# Fitting a minibinder to a DUF4145 protein

The surface to be covered belongs to a DUF4145 domain-containing protein from Methylobacterium. Its helices present a pair of methionines among arginines and acidic residues, next to a loop rich in aspartate. The binder is an 85-residue minibinder with three helices.

Target sequence: MIATWPDPPKPRVPDHLPPGTERALQQAERAFYRKDTDAAGMMYRRALETALKAKFPNVTGTLYARIKALVDSHDLPPAIGEWAHEVRIIGNDAAHEDDSLSERDMTAMREFTDAVLRYAVTLPAEIELRRLNTGSPP

Starting binder: NKYEDQREELLDEQDAKQEELGDKKEDEGLSAEEALELYKELRKEMRKEMSEFMDELEEDAKGDSPESAQARAMLRMMRRRDRRQ

Predicted starting complex, target first:
Amino acid sequence: MIATWPDPPKPRVPDHLPPGTERALQQAERAFYRKDTDAAGMMYRRALETALKAKFPNVTGTLYARIKALVDSHDLPPAIGEWAHEVRIIGNDAAHEDDSLSERDMTAMREFTDAVLRYAVTLPAEIELRRLNTGSPP
Amino acid sequence: NKYEDQREELLDEQDAKQEELGDKKEDEGLSAEEALELYKELRKEMRKEMSEFMDELEEDAKGDSPESAQARAMLRMMRRRDRRQ
């Protein structure tokens, strides 16, 4: 009974994501391609939420408070913080009483989520792996 | 601007509800389908709350008070976002 979902092609997601973030982002991608825009938006937001909590566990509060604190502490540049807020806000937008986000908004949300995750998680992990693989001190 | 504070508080409350639901999903072992149904209902509630805030701004913006000027400024910012959509 649970197998009502078709088995889609494996979505491309950024490397080195925490497992919960990877699952949420893959669910968002599947919902995006199925045009279930509300489900996709919620899962992109969940992916962002879980990633920031895992990467910055000492920062507390809601998603808004976490993004603000990370920009204030210079752990995120202001531009990346703005994109993270766009992911948060697009999901809360009251522009459509019909319960769906536009495809333009969903594309933006997808692109902003990808950018924030690559900056905050994937790139730092790749840099660290590169340092370990070279074995040399800087 | 008191309307910036009000909007921030509303968004904060909505953020907290969404996080609580995601945590409930993990804690209670809800299926993805069960959780998404609850998220959809929460999103409808959040849209209604934001729409009610917008209606308050539009009413308050009609006056000549400093609060009315703040409401107009907030509406200008929020309508910029709506225009993109």

Every structure and effect on binding described here is computed, not measured. Mutations are always in the binder, and each variant is built on and compared with the reference, the best design so far.

## The faces of helices 1 and 2

Problem: What does L36→F do in helix 2?

Solution: Predicted affinity rises, and F36 joins the reference. Leucine rests against target A39, while the ring also reaches target M43, probably burying more nonpolar surface.

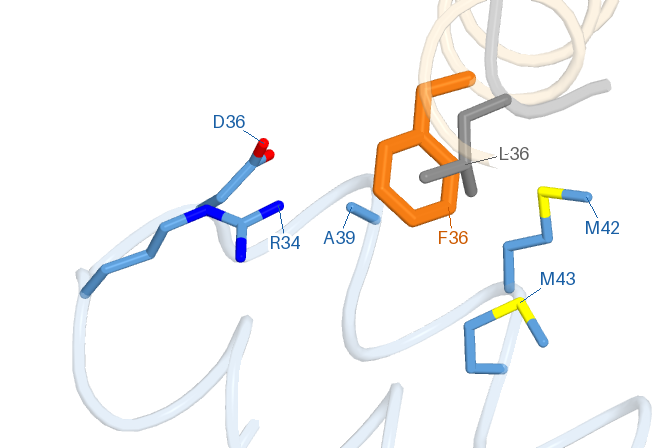
L36→F, with the old side chain gray, the new one orange and target residues, including A39 and M43, blue. The close-ups each come from a single predicted structure, whose polar contacts are dashed; the text counts only contacts that most of the models share.

Problem: What follows from L11→G in helix 1?

Solution: The variant scores below the reference. Leucine lies against target R88 and N92, whereas glycine only grazes N92, and binder E8 loses its salt bridge to target R88. Glycine may also loosen the helix.

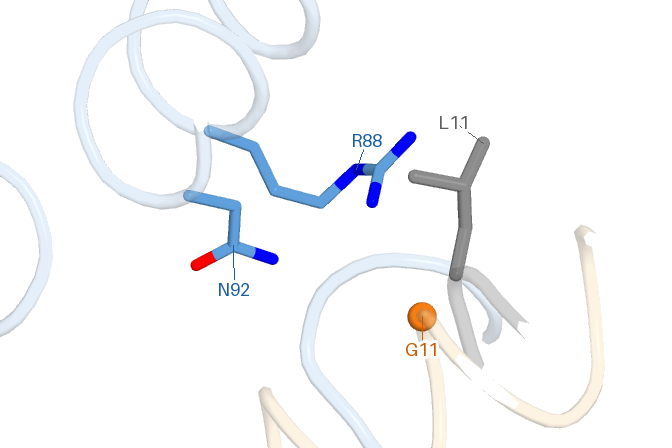
L11→G beside target R88 and N92.

Problem: How do R7→E and D15→S in helix 1 combine with M46→Y and S51→I in helix 2?

Solution: Predicted affinity falls, and the binder cannot be placed reliably. Removing D15's salt bridges to target R45 and R88 is a plausible cause, since the other three positions hardly met the target, but no mutation is isolated.

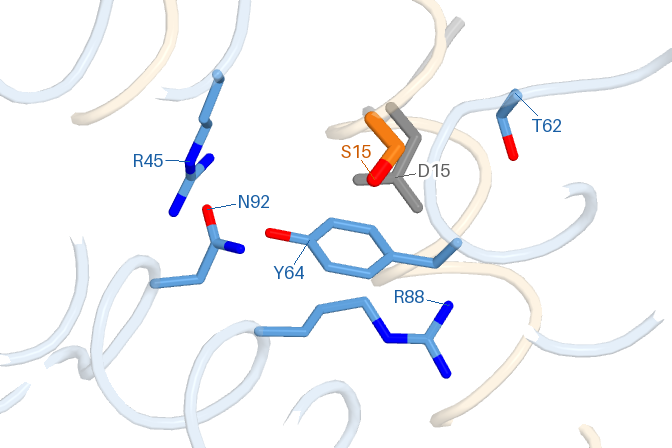
D15→S with target R45, T62 and R88.

Problem: What happens with K25→W in helix 1?

Solution: This is expected to be a stronger binder and becomes the reference. Lysine only brushes target Q27, while tryptophan lies against target M43 and R46. Its broad ring likely suits both methionine and arginine.

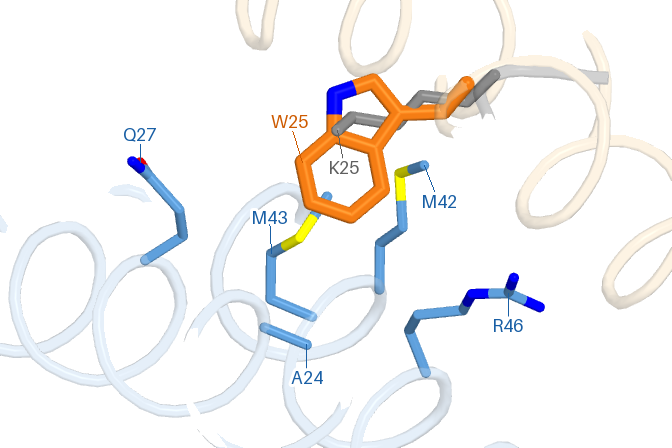
K25→W near target Q27, M43 and R46.

## The charged side chains

Problem: How does E19→N fare in helix 1?

Solution: It scores below the reference. Asparagine avoids the like charge of target E49 but gives up the salt bridge to target K53, suggesting that the attraction outweighs the repulsion.

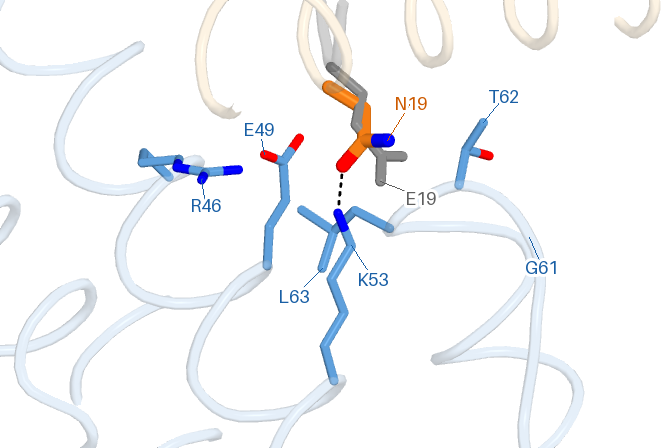
E19→N facing target E49 and K53.

Problem: What if E19→D accompanies Y39→F, R47→K and M50→K in helix 2?

Solution: A weaker binder is expected. D19 pairs with target R45 instead of K53 and stays near target E49. F39 trades target D38 for M43, while K47 and K50 bridge to target D38 and D93, respectively. New salt bridges do not guarantee a gain, though the blame cannot be assigned.

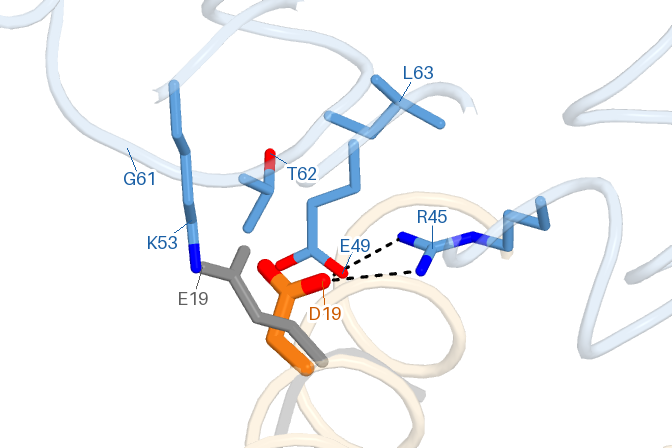
E19→D among target R45, E49 and K53.

Problem: What does the extra carbon of D15→E do in helix 1?

Solution: Predicted affinity falls. Both acids bridge to target R45 and R88, but glutamate shifts its packing from R45 to R88, and binder E8 loses its bridge to that arginine. Length appears to matter alongside charge.

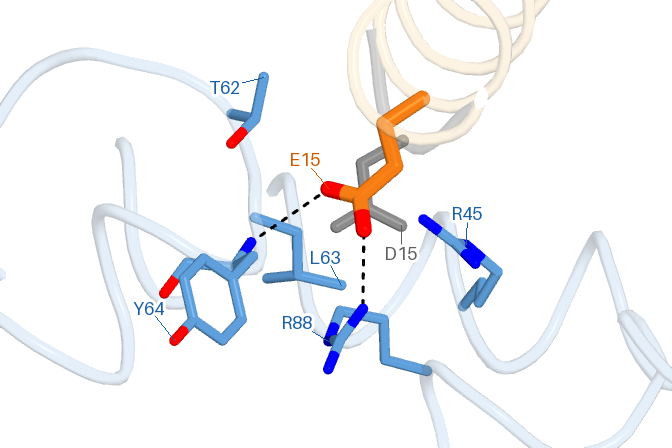
D15→E with target R45, Y64 and R88.

Problem: What comes of F36→L, R47→K and S51→R in helix 2, plus D82→A in helix 3?

Solution: The variant scores above the reference, and all four are carried forward. K47 gains a salt bridge to target D38, R51 skims target A95, and A82 removes a negative charge near target D93. L36 surrenders the ring's packing on target A39 and M43. The credit belongs to the set.

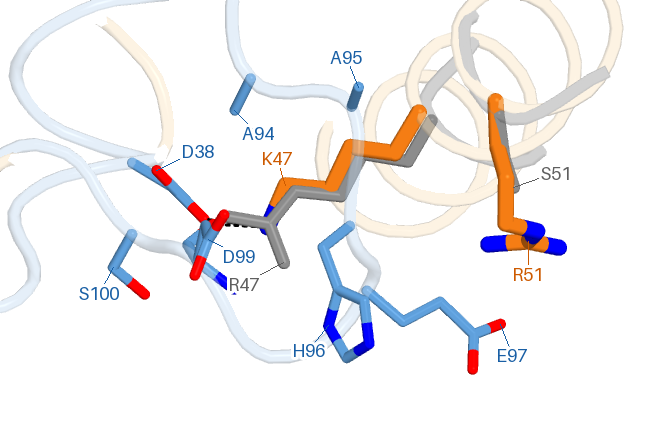
R47→K and S51→R near target D38, A95 and D99, with the old binder laid onto the new pose.

## The middle and end of helix 1

Problem: What is the effect of Q14→V?

Solution: Predicted affinity falls sharply. Valine settles on target N92, which glutamine only grazed, while binder L11 loses its packing there. These changes do not explain so large a drop.

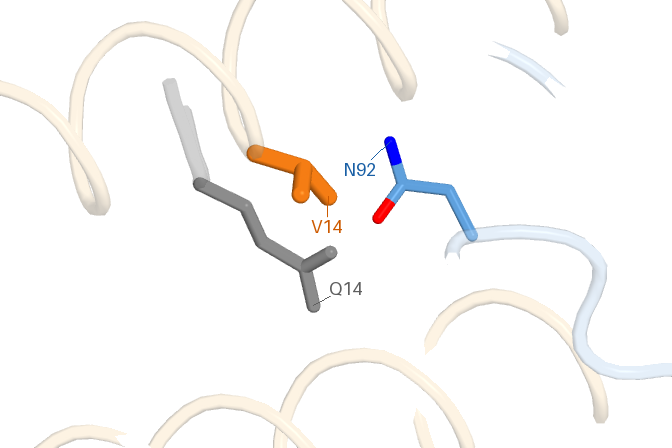
Q14→V beside target N92.

Problem: How do L11→M, E19→F and E26→A fare with R81→E in helix 3?

Solution: Together they score below the reference. M11 and E81 contact target I89, and F19 spreads over target E49, K53 and nearby residues. However, the binder shifts, and positions 19, 26 and 81 all lose their salt bridges, for which the packing may not compensate.

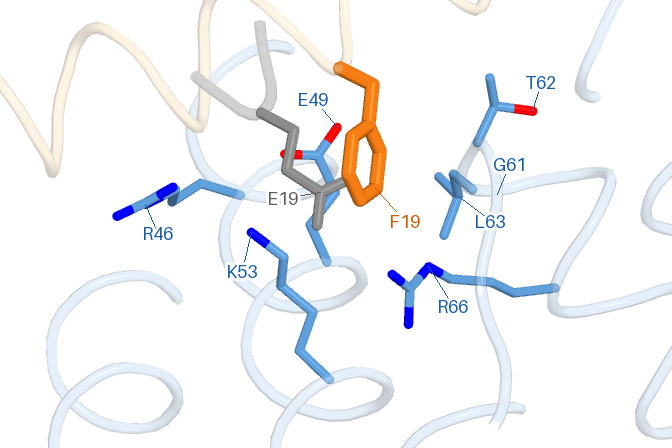
E19→F among target E49, K53, L63 and R66.

Problem: And Q18→L?

Solution: The variant is expected to bind more weakly. Leucine stays against target R45 but loses glutamine's packing on target M42 and hydrogen bond to target N92, so this site seems to prefer a polar tip.

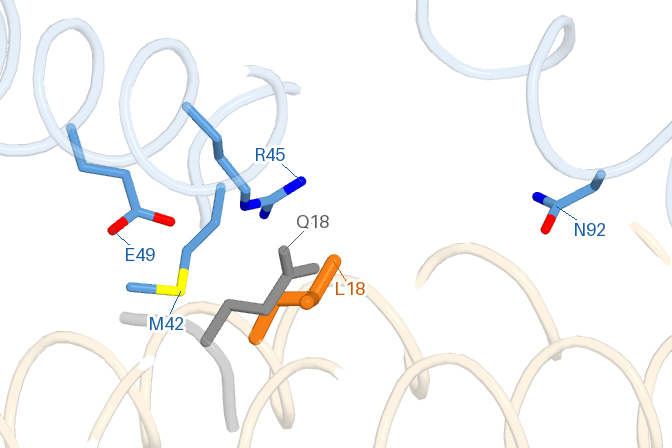
Q18→L with target M42, R45 and N92.

Problem: What does E26→T change?

Solution: Predicted affinity rises, and T26 enters the reference. Threonine replaces a salt bridge to target R46 with a hydrogen bond and packing. The binder shifts and its D27 takes up the bridge, so the arginine is probably held more fully.

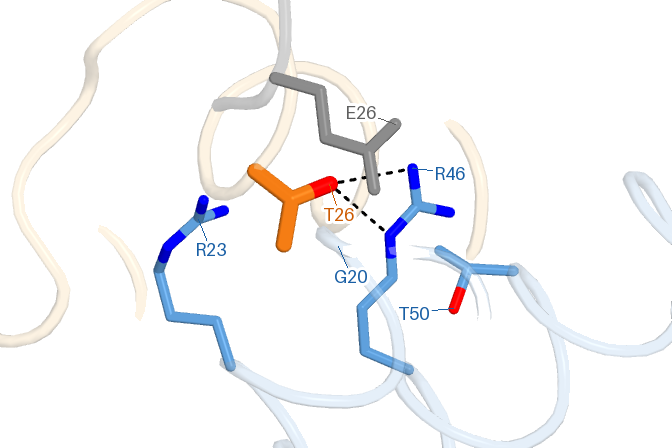
E26→T near target R46 and T50.

Problem: What happens when D23→A and D27→E join A35→L in helix 2 and A82→E in helix 3?

Solution: The variant scores far below the reference. A23 forfeits salt bridges to target R46 and K53, whereas E27 still pairs with target R46, L35 still meets target M42, and E82 makes no lasting contact. Losing D23 is the likeliest cause, though it is not tested alone.

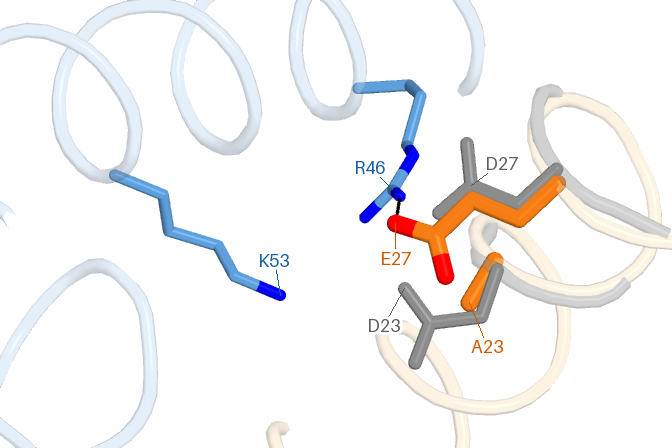
D23→A and D27→E facing target R46 and K53.

## Helices 2 and 3 beside the target's aspartates

Problem: What does K40→Q do in helix 2?

Solution: Predicted affinity holds about steady, and the reference stays. Glutamine lies against target D38 as lysine does, adding a hydrogen bond without evident benefit.

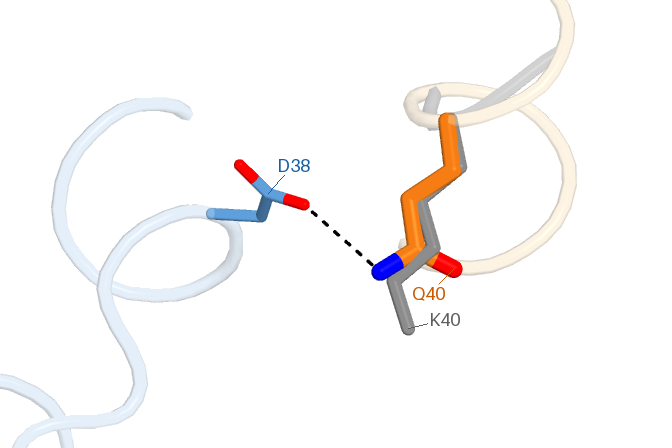
K40→Q beside target D38.

Problem: How about M50→N, further along helix 2?

Solution: It scores about level with the reference and is not kept. Asparagine retains the contact with target A94 and bonds to the backbone of target N92. Binder Q14 loses its own bond to that residue, perhaps cancelling the gain.

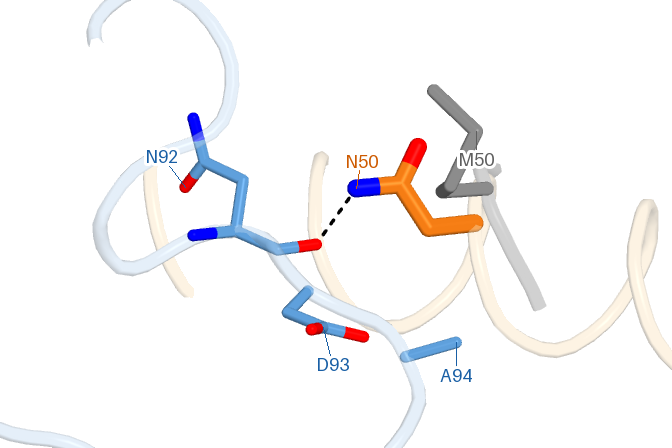
M50→N near target N92 and A94.

Problem: What follows from A82→D in helix 3?

Solution: Expected binding is much the same, so A82 remains. Aspartate puts a like charge back near target D93, which alanine only skimmed. This suggests that removing the charge contributed little to the earlier four-mutation gain.

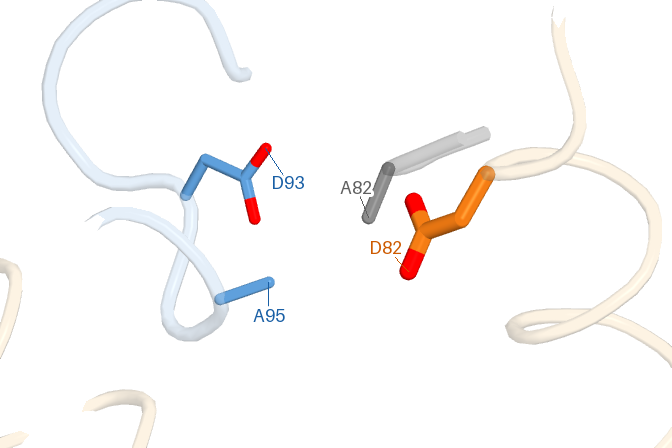
A82→D with target D93 and A95.

Problem: How does K40→R fare in helix 2?

Solution: Predicted affinity is essentially unchanged, and K40 stays. Arginine keeps the packing on target D38 and adds salt bridges to target D36 and D38, possibly offset by the cost of shedding water.

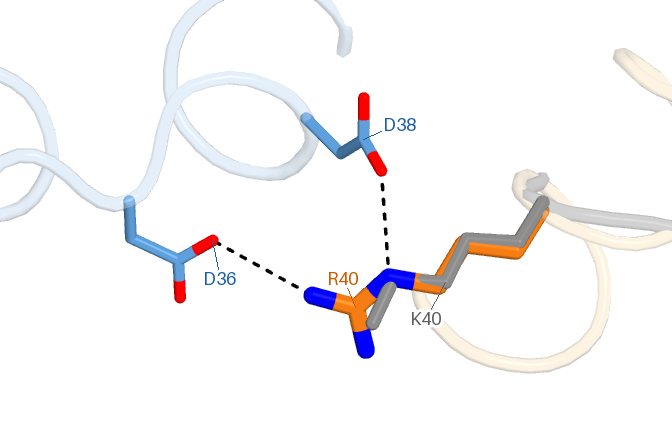
K40→R facing target D36 and D38.

## The whole interface

The best design is the variant that introduces E26→T, and its predicted affinity is far above that of the start. It also carries K25→W, R47→K, S51→R and D82→A, with position 36 back at leucine.

Final binder: NKYEDQREELLDEQDAKQEELGDKWTDEGLSAEEALELYKELRKEMKKEMREFMDELEEDAKGDSPESAQARAMLRMMRRRARRQ

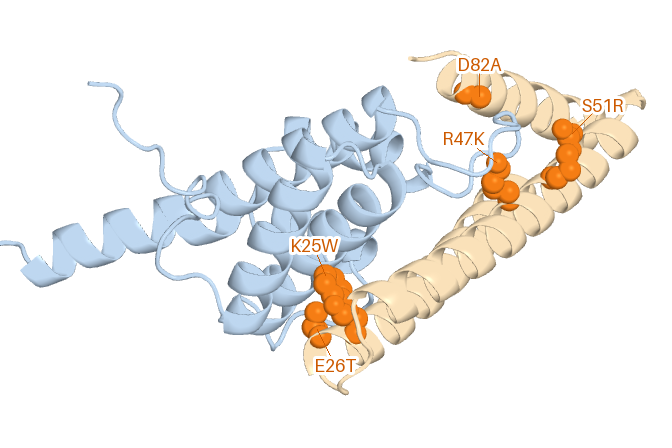
The final complex, with the target pale blue, the binder pale orange and side chains that differ from the start as orange spheres.

The predictions favor an acidic helix 1 against the target's basic residues: a short aspartate at 15 for target R45 and R88, glutamate at 19 for target K53, and probably aspartate at 23 for target R46 and K53. They also favor surrounding target R46 with threonine at 26 and tryptophan at 25, whose ring covers target M43 too. Leucine at 11 and glutamines at 14 and 18 are worth keeping.

On helix 2, binder A35, L36 and Y39 cover the patch around target A39 and M42, while binder R43 and K47 bond to the backbone of the acidic loop. Positions 40, 50 and 82 tolerate the single mutations tried. The predictions argue against glycine at 11, nonpolar replacements for the two glutamines, lengthening D15, and removing a helix 1 salt bridge with nothing to take its place.